Minibinder variants against a Rhizobium/Agrobacterium response regulator

The target is a response regulator from the Rhizobium/Agrobacterium group.

Target sequence: MQKAVLIVEDEALIRFVAVDVLEDDGYVAYEAGSVLEAVGILSSREIDVLFTDVDMPGGLTGVDLAKLVAGVYPEIGILVTSGRYHVGADILPAGARFLPKPYDLGLLSSLARELMPHRSSYRAGSSS

Starting binder sequence: MSAFLRKVKDALGEELTPANLEFLERVDRPARAGDPGLIYFVDLLMNSDEAFEELVEGIKRRRRR

Predicted complex (target, then binder):
């Protein structure tokens, strides 16, 4: 079963590079330019790993998104990136990983792989 | 059905799937029960046309392949 990643980044060129790297790793990549677009995708697609930037327009941050995802679907692996401030472990949901900008693309690949489930993970029915 | 879920169903009609509703109920139910972070999410979606359109766009997002 092919694993899926959702990449949330408002800067299109940065987003494109991340998408390209993770598709080359064999993942299905979905992309969003905002937190609310990402929530819409999460409602419609089975996502195994969320990779989100912290700073985004619209009053919501990637930390807000990470907390929502951890509460709604705790099986989703969470990777958060930021260049403007260090996000401490106390702010992020348990198990979430942090990747400071500028980031190495190989490290992005390896962290995403570490966060992927070892078995198929899906949100079918009410099993949680 | 809550006002939020009704708004989503009205906007999407046949495009809204049972899986969409299940996910959105997992956000809506705790918000109605008082979870402050989820109240903020739902209130933003109910009070901003731009925010709501972003949610709808994400629900409709086609994958690349």
């Amino acid at each position: 079963m092919q694993k899926a990643v959702l990449i949330v980044e408002d800067e299109a060129l940065i987003r494109f590079v991340a998408v390209d790297v993770l598709e080359d790793d064999g993942y299905v990549a979905y992309e969003a330019g905002s937190v609310l677009e990402a929530v819409g995708i999460l409602s419609s697609r089975e996502i195994d790993v969320l990779f989100t930037d912290v700073d985004m327009p619209g009053g919501l941050t990637g930390v807000d998104l990470a907390k929502l995802v951890a509460g709604v679907y705790p099986e989703i692996g969470i990777l958060v990136t930021s260049g403007r401030y260090h996000v401490g472990a106390d702010i992020l949901p348990a198990g979430a990983r942090f990747l400071p900008k500028p980031y190495d693309l190989g490290l992005l690949s390896s962290l995403a792989r570490e966060l992927m489930p070892h078995r198929s993970s899906y949100r079918a029915g009410s099993s949680s | 059905m809550s006002a939020f879920l009704r708004k989503v169903k009205d906007a999407l009609g046949e495009e809204l799937t049972p899986a969409n509703l299940e996910f959105l109920e997992r956000v809506d139910r705790p918000a109605r029960a008082g979870d402050p972070g989820l109240i903020y999410f739902v209130d933003l979606l109910m009070n901003s046309d731009e925010a709501f359109e972003e949610l709808v766009e994400g629900i409709k997002r086609r994958r690349r392949r």

All structures and binding outcomes described here are computed predictions, not measurements.

1. The first step puts phenylalanine in place of both Tyr40 and Leu45 in the binder's third helix, where they rest on target Leu60 and Leu36, respectively. By the score, the variant is inferior to the starting design, which remains the reference, meaning the best design so far and the basis for each step. It cannot be placed reliably on the target. The missing hydroxyl at 40 or the rigid ring at 45 could be responsible.

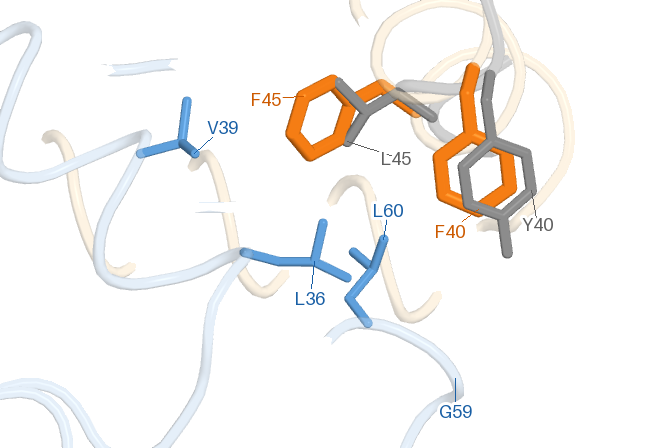
Phenylalanine in place of binder Tyr40 and Leu45, with old side chains gray, new ones orange, and target Leu36, Val39, Gly59 and Leu60 blue. Each close-up shows one of several predicted models, with close polar atoms joined by dashes; some don't hold up in repeat predictions, and the text doesn't count them.

2. Leucine goes in place of Phe23, whose ring reaches from the binder's second helix to target Leu42, Ser43, Val72 and Tyr73. The result is inferior by the score, and its binding mode is uncertain. Leucine is still hydrophobic, but probably cannot cover this patch as a broad, flat ring does.

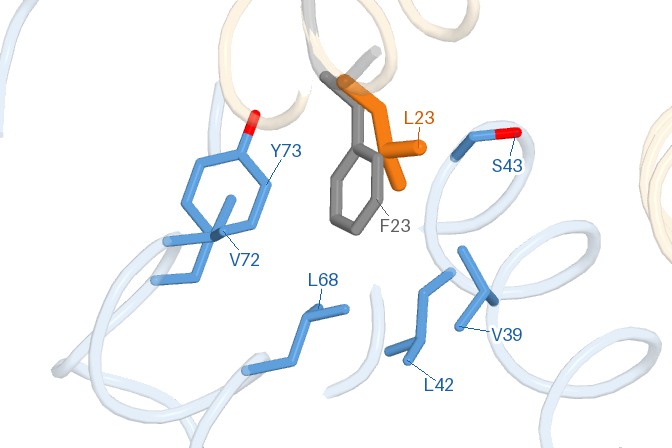
Leucine in place of binder Phe23, overlaid on the reference pose beside target Leu42, Ser43, Val72 and Tyr73.

3. The binder takes tyrosine in place of Phe41 and methionine in place of Ala51. Phe41 lies among target Val35, Leu36, Val39, Leu60 and Leu68, while Ala51, in the fourth helix, only grazes Leu36. This pair scores as inferior to the reference, and no dependable complex emerges. Burying a hydroxyl among aliphatic side chains is a plausible cost, though the larger methionine may also interfere.

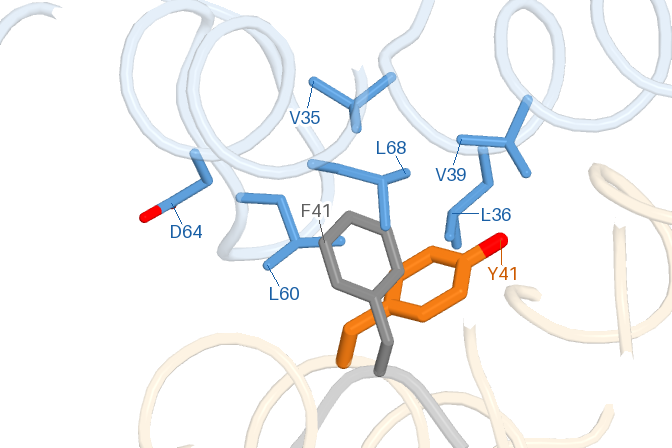
Tyrosine in place of binder Phe41, with target Val35, Leu36, Val39, Leu60, Asp64 and Leu68.

4. Threonine stands in place of Glu54, a fourth-helix residue that hydrogen-bonds to target Ser34 and leans on Leu36. The score rates the mutation inferior. With the binder's placement in doubt, the contacts offer no explanation, although a side chain branched so near the backbone may fit this helical site poorly.

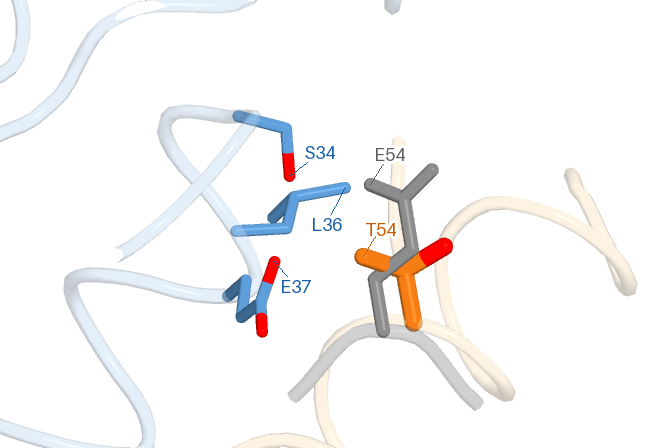
Threonine in place of binder Glu54, with target Ser34, Leu36 and Glu37.

5. This step has phenylalanine in place of Arg26 and serine in place of Ala51. From the second helix, Arg26 lies against target Val72 and Tyr73 and hydrogen-bonds to the Val72 backbone; Ala51 skims target Leu36. The variant is far inferior by the score and has no trustworthy docked arrangement. Phenylalanine cannot supply arginine's hydrogen bond, a likely loss, but serine's share is unknown.

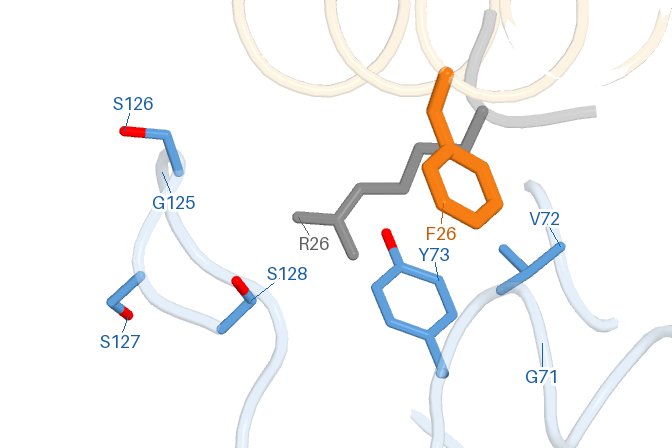
Phenylalanine in place of binder Arg26, overlaid on the reference pose near target Gly71, Val72 and Tyr73.

6. Alanine in place of Leu38 comes with glutamine in place of Arg63. Leu38, in the third helix, meets target Leu68, whereas Arg63, late in the fourth, hardly reaches target Arg45. Together the mutations are inferior by the score, and the interface is left undefined. Shortening the leucine probably gives up useful hydrophobic contact, though neither change is tested alone.

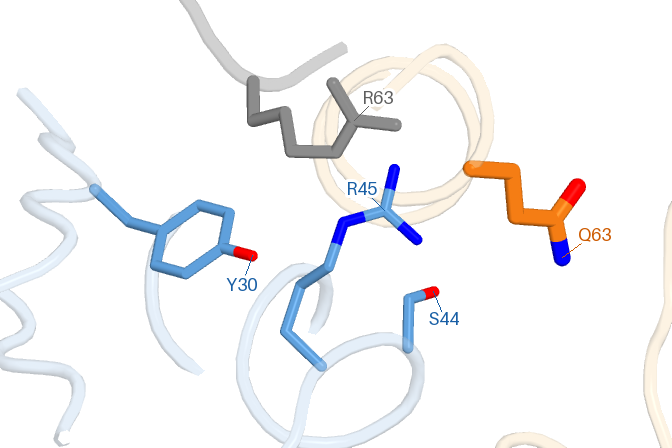
Glutamine in place of binder Arg63, overlaid on the reference pose near target Tyr30, Ser44 and Arg45.

7. The fourth helix receives tyrosine in place of Glu54 and alanine in place of Leu55. The glutamate engages target Ser34 and Leu36, and the leucine covers target Val39. By the score this design is far inferior, with no reliable position on the target. Uncovering Val39, crowding in a bulky ring, or both could account for it.

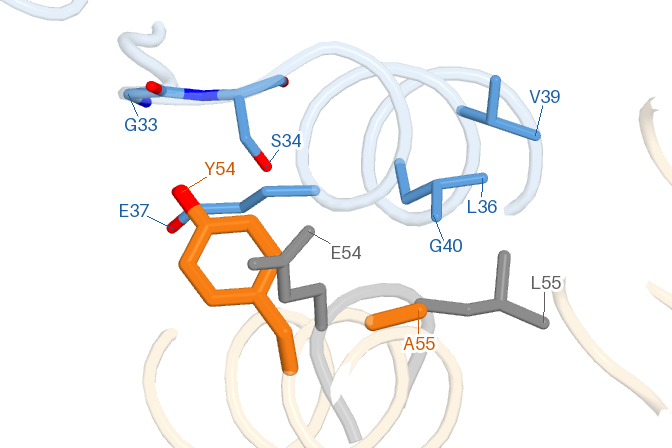
Tyrosine and alanine in place of binder Glu54 and Leu55, overlaid on the reference pose near target Ser34, Leu36 and Val39.

8. Isoleucine goes in place of Leu5, a first-helix residue with no lasting target contact. The score is essentially unchanged, and the reference keeps leucine. Isoleucine does not engage the target either, so this looks like a conservative exchange away from the interface.

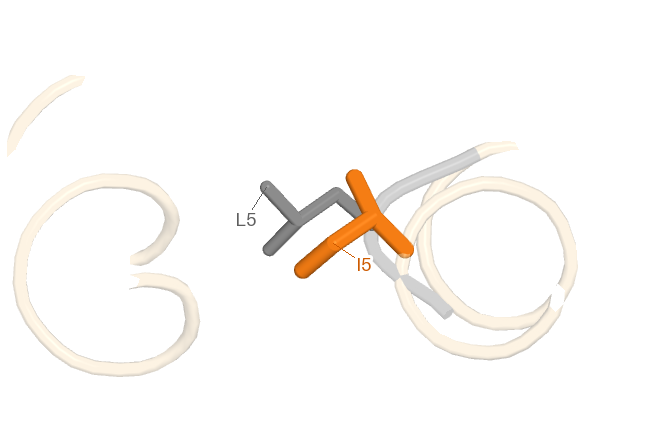
Isoleucine in place of binder Leu5, with no target residue near enough to draw.

9. Leucine in place of Asn20 is paired with valine in place of Phe41. Asn20, in the second helix, hydrogen-bonds to target Ser44 and the Ser43 backbone; Phe41 occupies the hydrophobic patch around target Leu36 and Leu60. The combination proves inferior by the score, and its contacts cannot be read with confidence. Leucine's side chain forms no hydrogen bonds and valine fills much less space than phenylalanine, so either may contribute.

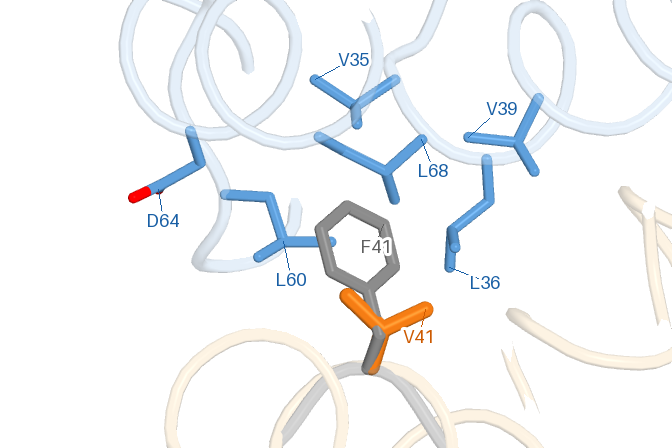
Valine in place of binder Phe41, overlaid on the reference pose among target Val35, Leu36, Val39, Leu60 and Leu68.

10. Tyrosine in place of Phe23 adds a hydroxyl to the ring that touches target Leu42, Ser43, Val72 and Tyr73. The mutation is inferior by the score and leaves the docking uncertain. Taken with the leucine of step 2, this suggests a site suited to an aromatic ring with a nonpolar tip.

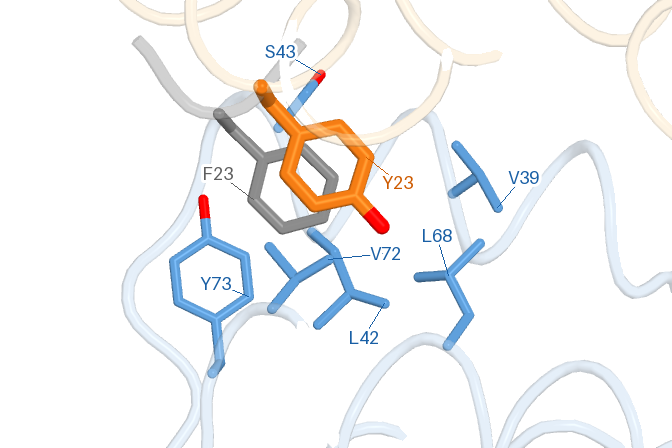
Tyrosine in place of binder Phe23, with target Val39, Leu42, Ser43, Leu68, Val72 and Tyr73.

11. Alanine goes in place of Arg62, which sits late in the fourth helix and only brushes target Arg45. The variant is far superior by the score and becomes the reference. Ala62 nestles against target Ile41 and hydrogen-bonds through its backbone to Arg45, while binder Ile59 loses its backbone bond to target Ser44. Removing a long, positive side chain beside another arginine probably lets the helix end settle onto the surface.

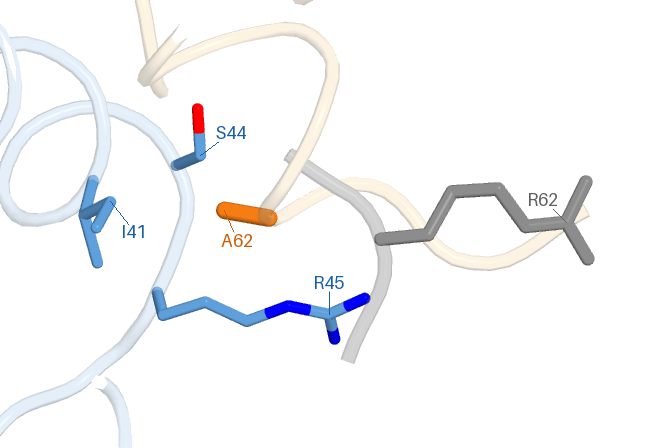
Alanine in place of binder Arg62, with the earlier binder overlaid on the new pose near target Ile41, Ser44 and Arg45.

12. The second helix takes leucine in place of Asn20 and valine in place of Phe23. In the current reference, Asn20 hydrogen-bonds to target Ser43 and Ser44, and Phe23 touches target Leu42, Ser43, Leu68, Val72 and Tyr73. The score marks the pair as far inferior, and no convincing bound arrangement appears. The helix presumably loses polar anchoring and broad packing at once.

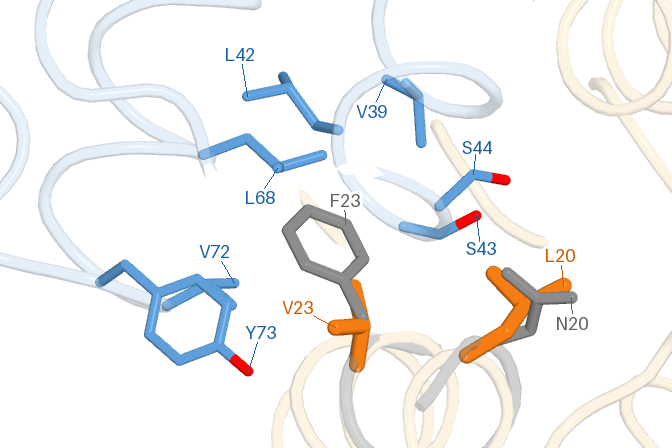
Leucine and valine in place of binder Asn20 and Phe23, overlaid on the reference pose near target Ser43, Ser44, Val72 and Tyr73.

13. Lysine in place of Leu24 accompanies isoleucine in place of Val27, also in the second helix. Leu24 just reaches target Ser43, and Val27 rests on target Leu68. This variant is far inferior by the score. Lys24 finds no steady partner, and Ile27 merely grazes target Val72. Binder Phe23 trades target Leu42 and Leu68 for Val39, and binder Asn20 loses a hydrogen bond to Ser43. The helix seems to shift, and new contacts from binder Ala19 to target Ser44 and from binder Arg26 to target Glu75, the latter a salt bridge, do not appear to compensate.

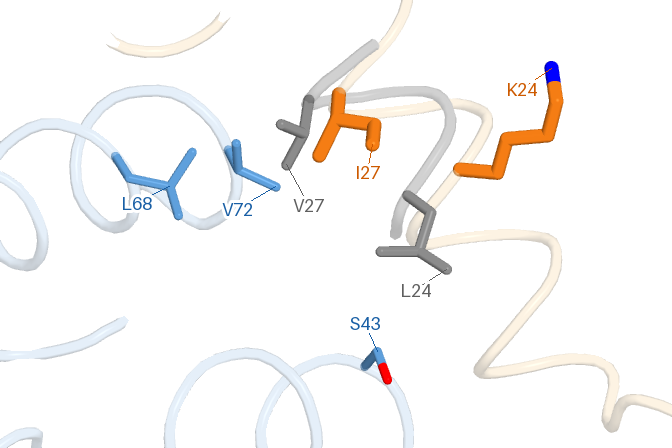
Lysine and isoleucine in place of binder Leu24 and Val27, with target Ser43, Leu68 and Val72.

14. Here the binder has alanine in place of Gly37 and asparagine in place of Arg63. Gly37, in the third helix, has no consistent target contact, and Arg63 lightly touches target Arg45. By the score the result is far superior, and both mutations enter the reference. Ala37 lies against target Lys67, while Asn63 skims target Ser44. Binder Phe23 and Phe41 gain contact with target Val39, although Phe23 and Val27 leave target Leu68 and Asn20 loses its bond to Ser44. Alanine may steady the helix while adding packing, but removing a positive charge near Arg45 could matter too.

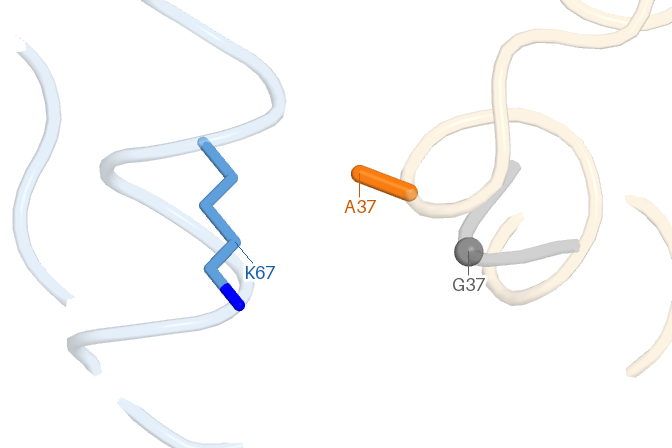
Alanine in place of binder Gly37, with target Lys67.

15. Methionine goes in place of Leu45, and glutamine in place of the terminal Arg65. Leu45 now makes only marginal contact with target Leu36, and Arg65 holds its positive charge close to target Arg45. The pair is superior by the score and is carried forward. Met45 packs against Leu36, and neutral Gln65 just brushes Arg45. A longer, flexible hydrophobic side chain and relief of charge repulsion are both plausible reasons, and this step does not separate them.

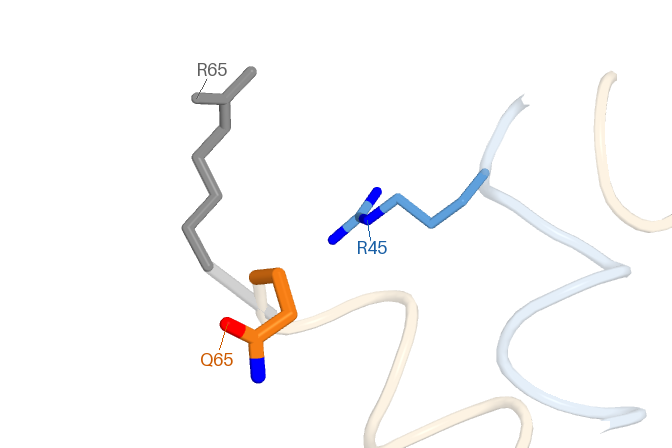
Glutamine in place of binder Arg65, with target Arg45.

16. Lysine in place of Glu54 reverses the charge of the residue that hydrogen-bonds to target Ser34 and leans on Leu36. The variant scores about level with the reference, which keeps glutamate. Lys54 gives up the hydrogen bond but still touches Leu36, so its aliphatic stem may supply most of what this position needs.

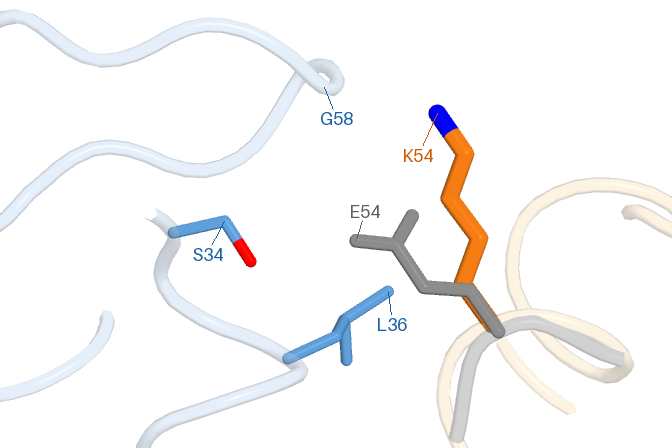
Lysine in place of binder Glu54, with target Ser34, Leu36 and Gly58.

17. Leucine in place of Tyr40 comes with histidine in place of Ile59. Tyr40 now hydrogen-bonds to the backbone of target Gly59 and lies on Leu60 and Asp64; Ile59, in the fourth helix, scarcely meets target Gly40 and Ser43. The design is far inferior by the score. Leu40 retains only Leu60, while His59 hydrogen-bonds with target Gly40, Ser43 and Ser44. Binder Asn20 exchanges some of its bonding to Ser43 for packing, and binder Ala37 moves from target Lys67 to Asp64. Losing tyrosine's interactions or disturbing Asn20 may outweigh whatever histidine adds.

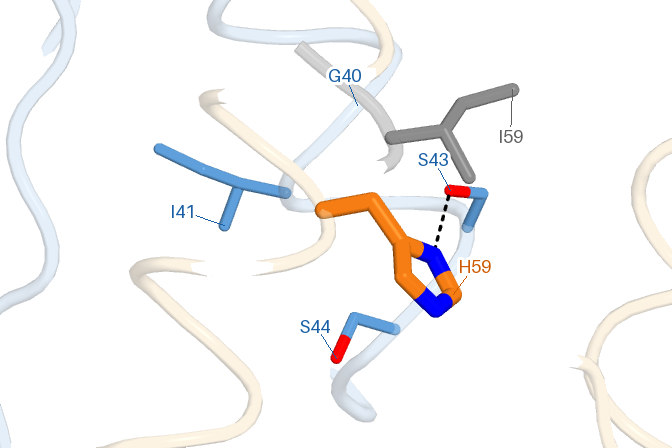
Histidine in place of binder Ile59, with target Gly40, Ile41, Ser43 and Ser44.

18. Aspartate in place of Glu54 shortens the acidic side chain that contacts target Ser34 and Leu36. By the score the two designs are comparable, and the reference stands. Like lysine, Asp54 keeps Leu36 without bonding to Ser34, suggesting that the bond is dispensable here. The threonine of step 4 sits in a different background, so it is not a direct comparison.

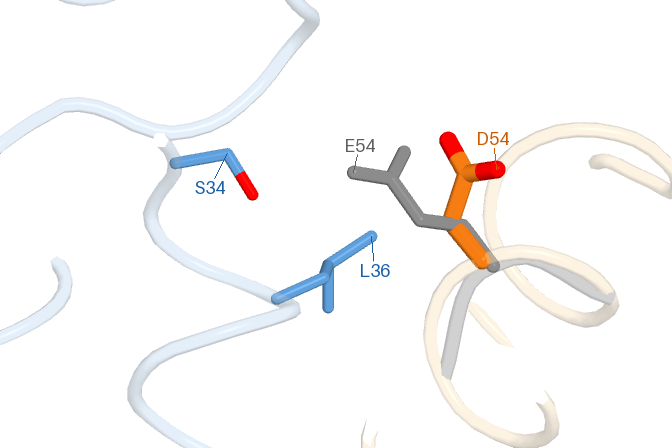
Aspartate in place of binder Glu54, with target Ser34 and Leu36.

19. The binder takes leucine in place of Asn20 and lysine in place of Arg26. Asn20 bonds to target Ser43 through both backbone and side chain; Arg26 bonds to the backbone of target Val72 and rests on Val72 and Tyr73. The variant is far inferior by the score and is not kept. Leu20 only grazes Ser43, Lys26 retains just the packing on Val72, and binder Glu54 loses its bond to target Ser34. The second helix's missing hydrogen bonds are a likely cause, though the loss cannot be assigned to either mutation.

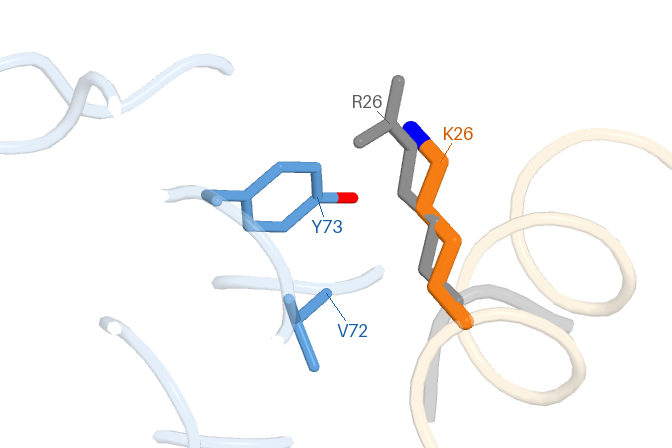
Lysine in place of binder Arg26, with target Val72 and Tyr73.

The best design overall is the reference from step 15, which differs from the start by Ala37, Met45, Ala62, Asn63 and Gln65. It is far superior to the start by the score, and its interface is predicted with confidence.

Final binder sequence: MSAFLRKVKDALGEELTPANLEFLERVDRPARAGDPALIYFVDLMMNSDEAFEELVEGIKRANRQ

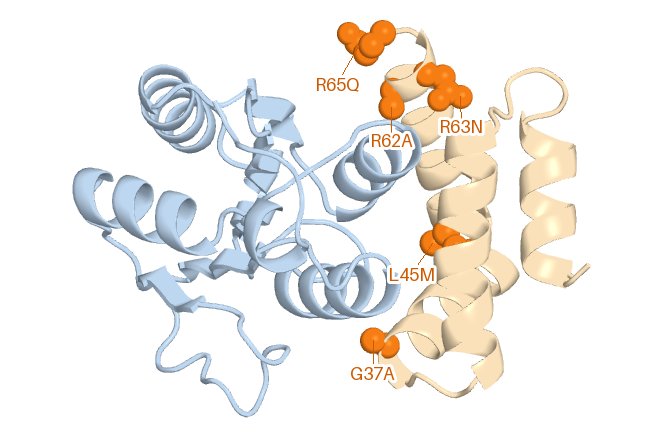
The whole final complex, with the target pale blue, the binder pale orange, and side chains that differ from the start as orange spheres.

The predictions favor a hydrophobic center built on binder Phe23, against target Val39, Leu42, Val72 and Tyr73, and binder Phe41, against target Leu36, Val39, Leu60 and Leu68. Designs with smaller or hydroxylated side chains at either position score lower, although only Phe23 is tested alone. Binder Val27, Ala37, Leu38, Leu44, Met45 and Leu55 extend the nonpolar surface.

Around that center, the favored designs keep side chains that hydrogen-bond to the target's backbone: Asn20 to target Ser43, Arg26 to target Val72, and Tyr40 to target Gly59. The evidence for each comes from paired mutations. Binder Arg61 forms a salt bridge with target Glu37 but is never varied, while position 54 accepts glutamate, aspartate or lysine in the final background.

Near target Ile41 and Arg45, the predictions favor a small residue at binder position 62, the clearest gain from a single mutation, and less certainly neutral residues at 63 and 65. They argue against arginine at these positions, against trimming the hydrophobic center, and against trading the established hydrogen bonds at its rim for new contacts elsewhere.